Biochemist: The target is a Tsi6 family immunity protein from Capnocytophaga.

Target sequence: MYIPLERNLTRKYFRELLARAIELTEKEIEATPSLLIYKSILNQLYDINKRVVEEGRTFSNEEAHQRYTIGTIAIRYFDGYEGFEYADILTDISYGISKYSNIPES

Starting antibody Fv, with heavy (HC) and light (LC) chains each numbered sequentially: VH: QVQLVQSGAEVKKPGSSVKVSCEASGVSFSEYAYSWVRQAPGQGLEWMGGINLVFETTNYAQKFQGRVTITADGLTSTVYMELSRLRSEDTAVYFCARNKDEFASGGWAFGIWGQGTMVTVSA VL: DIQMTQSPSSLSASVGDRVTITCRASQSTGLDVNWYQQKPGKAPSLLIFSDDELHSGVPSRFSGSGSGTDFTLTISSLQPEDFATYYCQQNFNYSPTFGQGTKVEIK

Structural biologist: Every structure and effect here is a computer prediction, with no lab measurement behind it.

Biochemist: What does LC N91R, in CDR-L3, do to the starting design?

Structural biologist: It gives a large predicted loss. LC N91 makes a backbone hydrogen bond to target Q66, but with arginine the antibody cannot be placed reliably on the target. A long, positive side chain may fit poorly here, though without a trustworthy structure that is a guess.

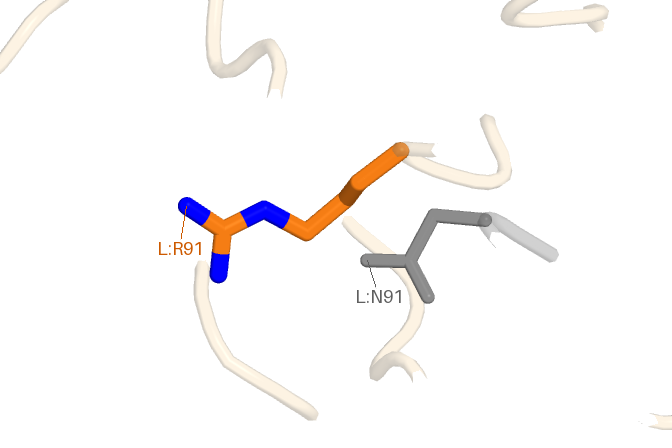
Close-up of LC N91R, in the colours used for all close-ups: old side chain gray, new one orange and any target residues blue. In every panel, a dashed line is a polar contact in that particular model; the text follows the consensus of the predictions, so the two can differ.

Biochemist: How about HC E102D, in CDR-H3?

Structural biologist: That variant is predicted to bind more weakly. The glutamate rests against target L36 and makes a backbone hydrogen bond to S40, while the shorter aspartate bonds to N43 instead. HC Y32 and F55 pick up contacts, but HC E56 loses its salt bridge to target R76, and HC F103 loses its hold on T69 and I73. That rearrangement may be the cost in this setting, and the starting design remains the running best.

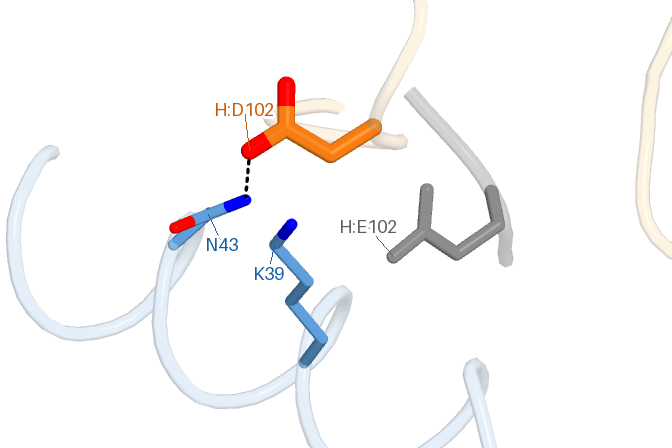
HC E102D with target K39 and N43, the old binder overlaid on the new pose.

Biochemist: And LC E53Y, in CDR-L2?

Structural biologist: Predicted binding is essentially unchanged. The glutamate forms salt bridges with target K50 and R51, but also sits near the like charge of D47. Tyrosine gives up the bridges to lie against D47 and hydrogen-bond to it, and other contacts shift, including those around target S40. The trade seems to come out even, and the substitution is not kept.

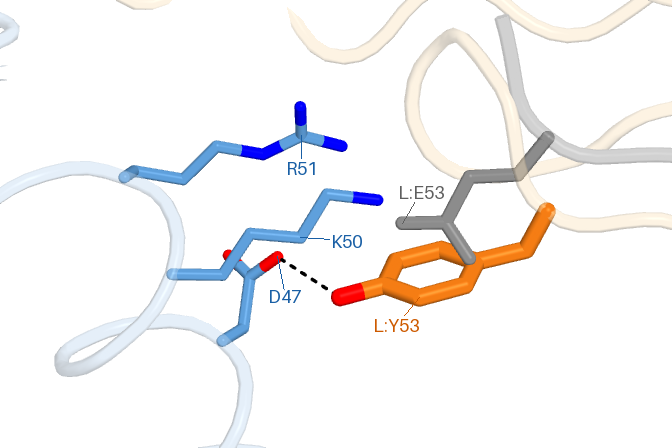
LC E53Y with target D47, K50 and R51.

Biochemist: What happens with LC D32R, in CDR-L1?

Structural biologist: The predicted loss is large. The aspartate pairs with target R57 and R67, and once its charge is reversed, no dependable binding arrangement emerges. An arginine facing those arginines would probably be repelled, and it needs more room as well.

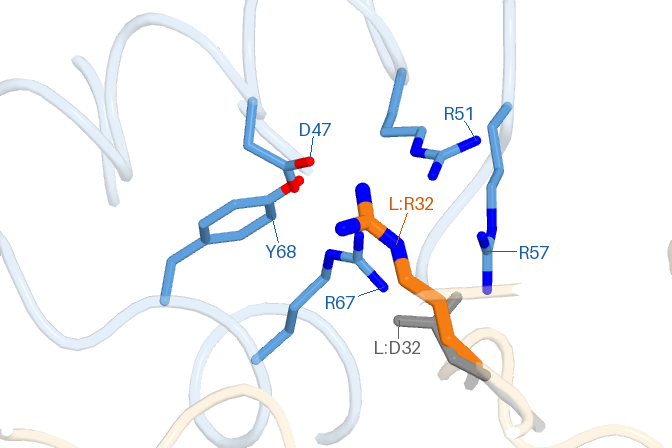
LC D32R, overlaid on the earlier design's pose, with target D47, R51, R57, R67 and Y68.

Biochemist: How does HC S105L fare in CDR-H3?

Structural biologist: It is predicted to bind more weakly than the running best. Serine hydrogen-bonds to the backbone of target Q66, whereas leucine leans on T69. Hydrophobic bulk appears to be a poor replacement for a small hydroxyl at this spot.

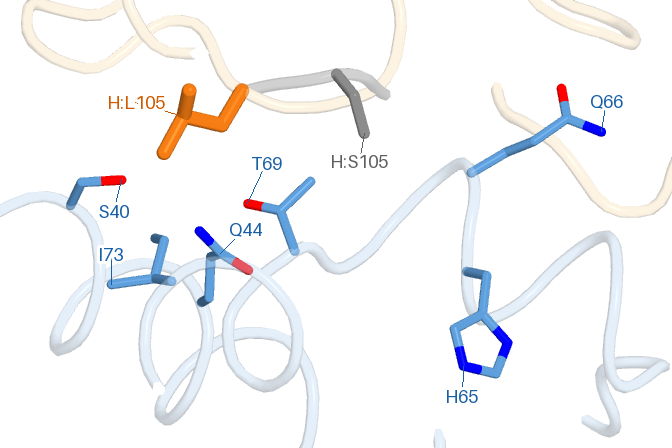
HC S105L with target S40, Q44, H65, Q66, T69 and I73.

Biochemist: What about LC Y94V, in CDR-L3?

Structural biologist: This is a predicted loss. Both side chains lie against target Q66, but valine offers less surface than an aromatic ring. Contacts also drop away elsewhere, including those of HC E56 with target R76 and LC L31 with E63, so the ring may help seat the antibody.

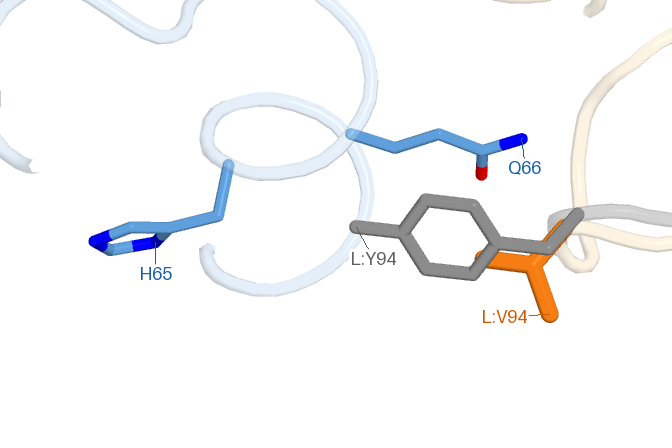
LC Y94V with target H65 and Q66.

Biochemist: And if the substitution is HC S105D?

Structural biologist: Binding is predicted to weaken. Aspartate only grazes target Q66 and T69, and, being normally ionized, cannot donate a hydrogen bond as serine does. The HC E56 salt bridge to target R76 and the HC F103 contact with L36 also disappear. Polarity alone does not seem enough to replace this serine.

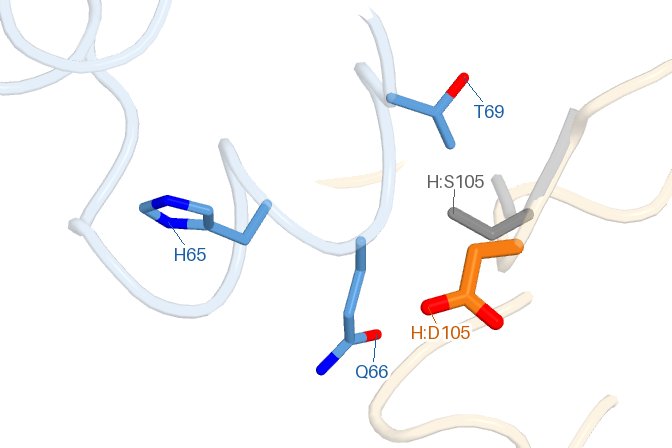
HC S105D with target H65, Q66 and T69.

Biochemist: What does LC Y94S do?

Structural biologist: It brings a predicted loss. Serine has a hydroxyl like tyrosine, but it keeps no consistent contact with the target, and HC F103 comes off target I73. Together with the valine result, this suggests that the ring's reach and broad face against Q66 are what matter.

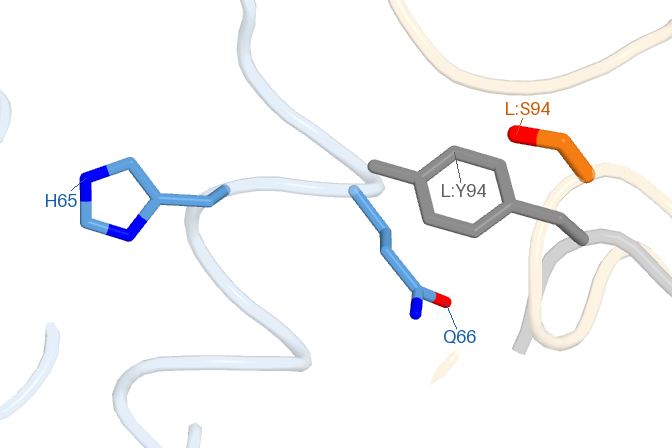
LC Y94S with target H65 and Q66.

Biochemist: Over in CDR-H1, how does HC S28T turn out?

Structural biologist: The variant is predicted to bind more weakly, so the starting design is still the running best. Serine and threonine both just brush target L36, and the contacts do not explain the difference.

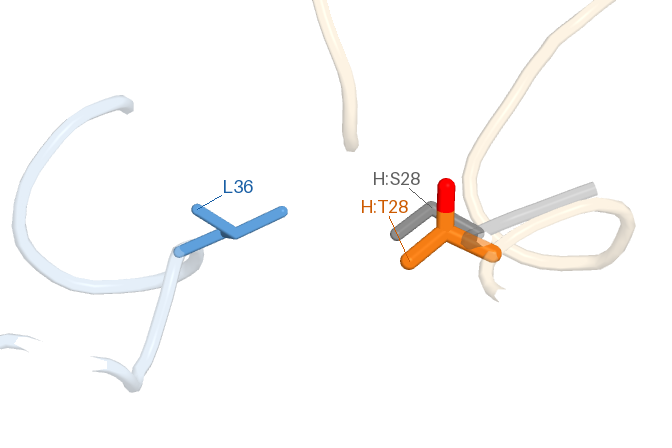
HC S28T with target L36.

Biochemist: What is the effect of LC G30N, in CDR-L1?

Structural biologist: A predicted gain, and this variant becomes the running best. Glycine offers only a backbone hydrogen bond to target R57. Asparagine nestles against R57, F59 and E63, hydrogen-bonds to E63 and to the backbone of T58, and makes a backbone hydrogen bond to R67. Its amide can both donate and accept, which probably suits this junction of a target loop and helix. Elsewhere, HC F103 loses contact with target S40 and I73, while LC E53 no longer sits close to the like-charged D47.

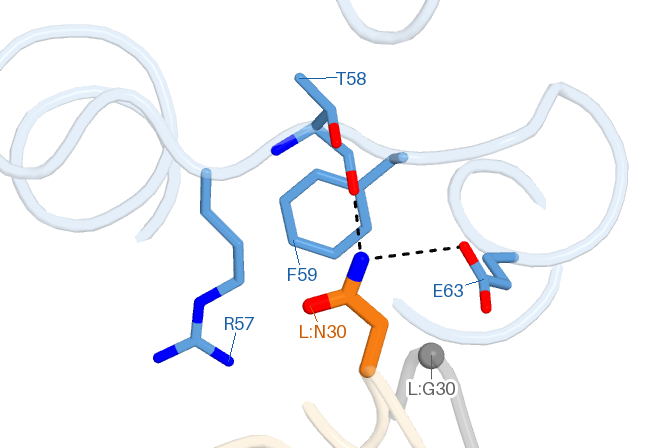
LC G30N with target R57, T58, F59 and E63.

Biochemist: With LC N30 in place, what does LC L31G do next door?

Structural biologist: It makes no appreciable difference to predicted binding, and leucine stays. Its packing against target E63 and Q66 gives way to a faint touch on R57 and R67. LC D32 loses its salt bridge to target R67 and LC E53 is near D47 again, while LC N30 gains a backbone hydrogen bond to R57. The leucine side chain looks dispensable here, perhaps because the loop adjusts.

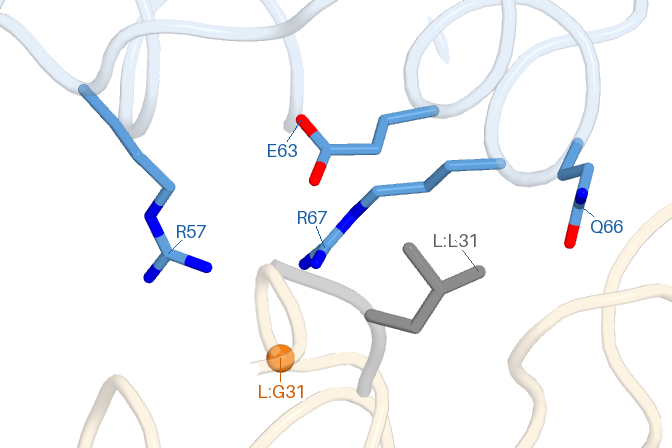
LC L31G with target R57, E63, Q66 and R67.

Biochemist: How does HC S105A compare with the running best?

Structural biologist: It is predicted to bind more weakly. In this design the serine only skims target Q44 and R67. Alanine settles against Q44 and HC F103 regains S40, but LC N30 and L31 lose their packing on E63, and LC N30 its bond to R67. Since leucine, aspartate and alanine all fall short, a small hydroxyl seems preferred, possibly for shaping the loop more than for any particular bond.

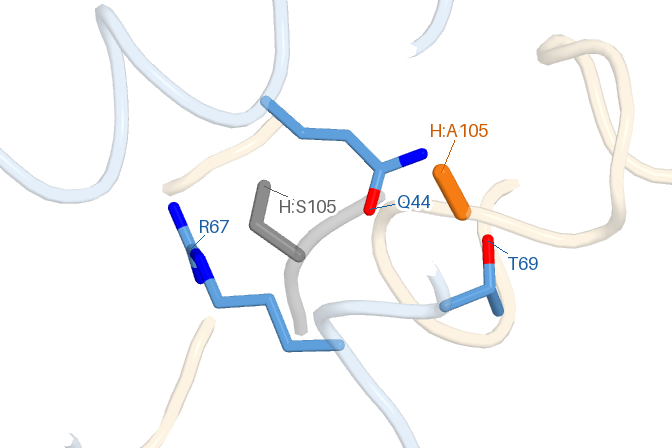
HC S105A with target Q44, R67 and T69, the old binder overlaid on the new pose.

Biochemist: And LC Y94G?

Structural biologist: The result is a predicted loss. With no side chain, the position hardly reaches target Q66, and LC N30 loses its backbone bond to R67. HC F103 recovers target S40 and I73, apparently without making up for it. All the smaller replacements point to the value of the tyrosine ring.

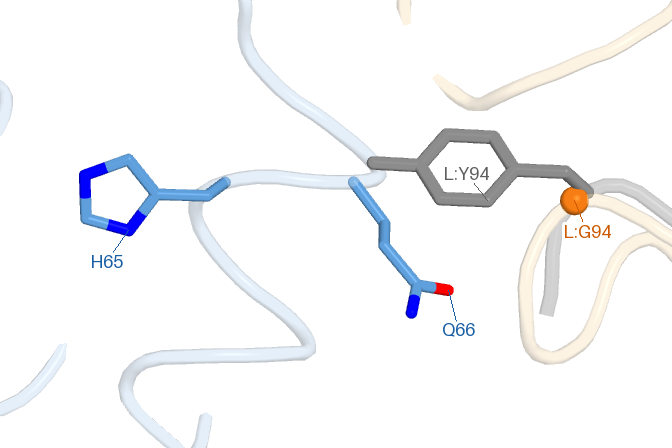
LC Y94G with target H65 and Q66.

Biochemist: What does HC E102D do in the design carrying LC N30?

Structural biologist: Here it is predicted to bind more tightly, and it joins LC N30 in the running best. The glutamate presses on target S40, while aspartate sits lightly by L36, I37 and S40, so the contacts offer no clear reason for the gain. The same substitution is a predicted loss in the starting design, which differs only at LC position 30. Perhaps LC N30 seats the antibody so that the shorter side chain fits without disturbing its neighbours.

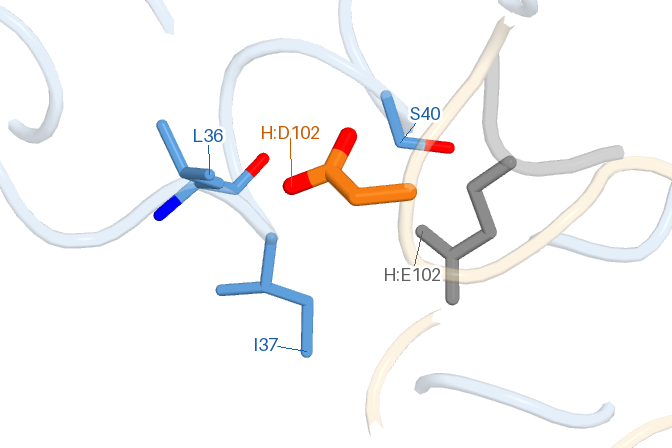
HC E102D with target L36, I37 and S40.

Biochemist: What comes of LC N30I?

Structural biologist: A large predicted loss follows. Isoleucine is close to asparagine in size but has no polar side-chain atoms, and it merely brushes target R57. The position's hydrogen bonds to T58, E63 and R67 vanish, as do the LC D51 salt bridge to R67 and the HC V54 backbone bond to Y77. LC L31 picks up target R57 and F59, seemingly to little avail. This suggests that asparagine's advantage lies in its amide and shape, beyond simply filling space.

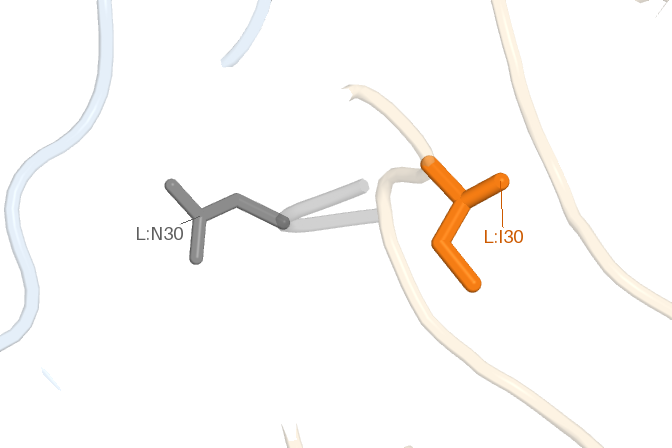
LC N30I, with the old binder overlaid on the new pose.

Biochemist: And LC F92Y, in CDR-L3?

Structural biologist: That gives a predicted gain and is carried forward. Either ring makes only glancing contact with target Q66, and the added hydroxyl has no evident partner. HC S105 now rests against target Q44, so the effect may be indirect, but the contacts leave it largely unexplained.

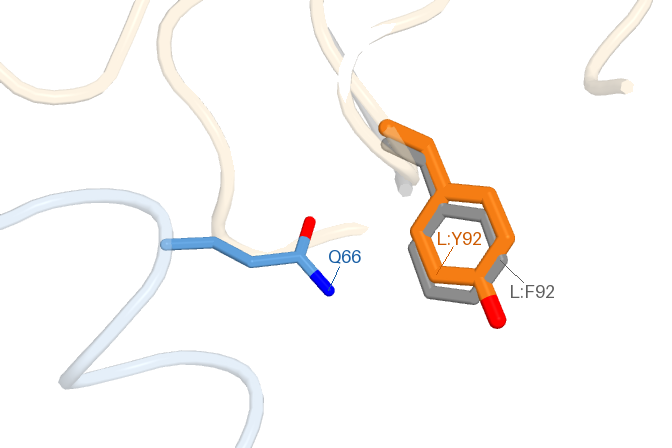
LC F92Y with target Q66.

Biochemist: Which design is best overall?

Structural biologist: The one combining LC G30N, HC E102D and LC F92Y. It is predicted to bind much more tightly than the starting design, and its interface is modelled with confidence.

Final sequence: VH: QVQLVQSGAEVKKPGSSVKVSCEASGVSFSEYAYSWVRQAPGQGLEWMGGINLVFETTNYAQKFQGRVTITADGLTSTVYMELSRLRSEDTAVYFCARNKDDFASGGWAFGIWGQGTMVTVSA VL: DIQMTQSPSSLSASVGDRVTITCRASQSTNLDVNWYQQKPGKAPSLLIFSDDELHSGVPSRFSGSGSGTDFTLTISSLQPEDFATYYCQQNYNYSPTFGQGTKVEIK

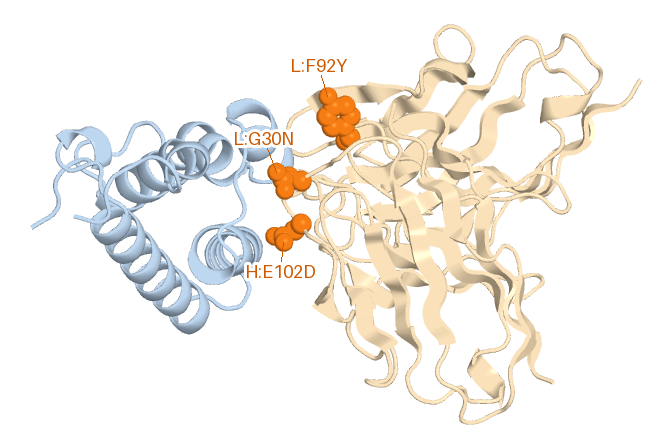
The whole final complex, with the target pale blue, the binder pale orange and the side chains that differ from the start as orange spheres.

Biochemist: So what does this target want from a binder?

Structural biologist: The predictions favor a light chain that meets the target's basic patch with acidic and polar side chains. LC D51, D52 and E53 pair with target K50, R51, R57 and R67, although tyrosine does about as well at LC 53. Asparagine is favored at LC 30, where it hydrogen-bonds around target T58, E63 and R67. LC Y94 supplies a ring against target Q66, and LC N93 a backbone bond to it. Tyrosine is preferred to phenylalanine at LC 92, while LC 31 tolerates glycine.

The heavy chain supplies hydrophobic packing, with HC V54, F55 and F103 covering target I37, T69, T72 and Y77, and HC E56 pairing with R76, though no variant tests those positions directly. Serine is favored at HC 105, and aspartate at HC 102 once LC N30 is present.

The predictions argue most strongly against arginine at LC 32 or 91 and isoleucine at LC 30. They also disfavor shrinking LC Y94, putting leucine, aspartate or alanine at HC 105, and threonine at HC 28.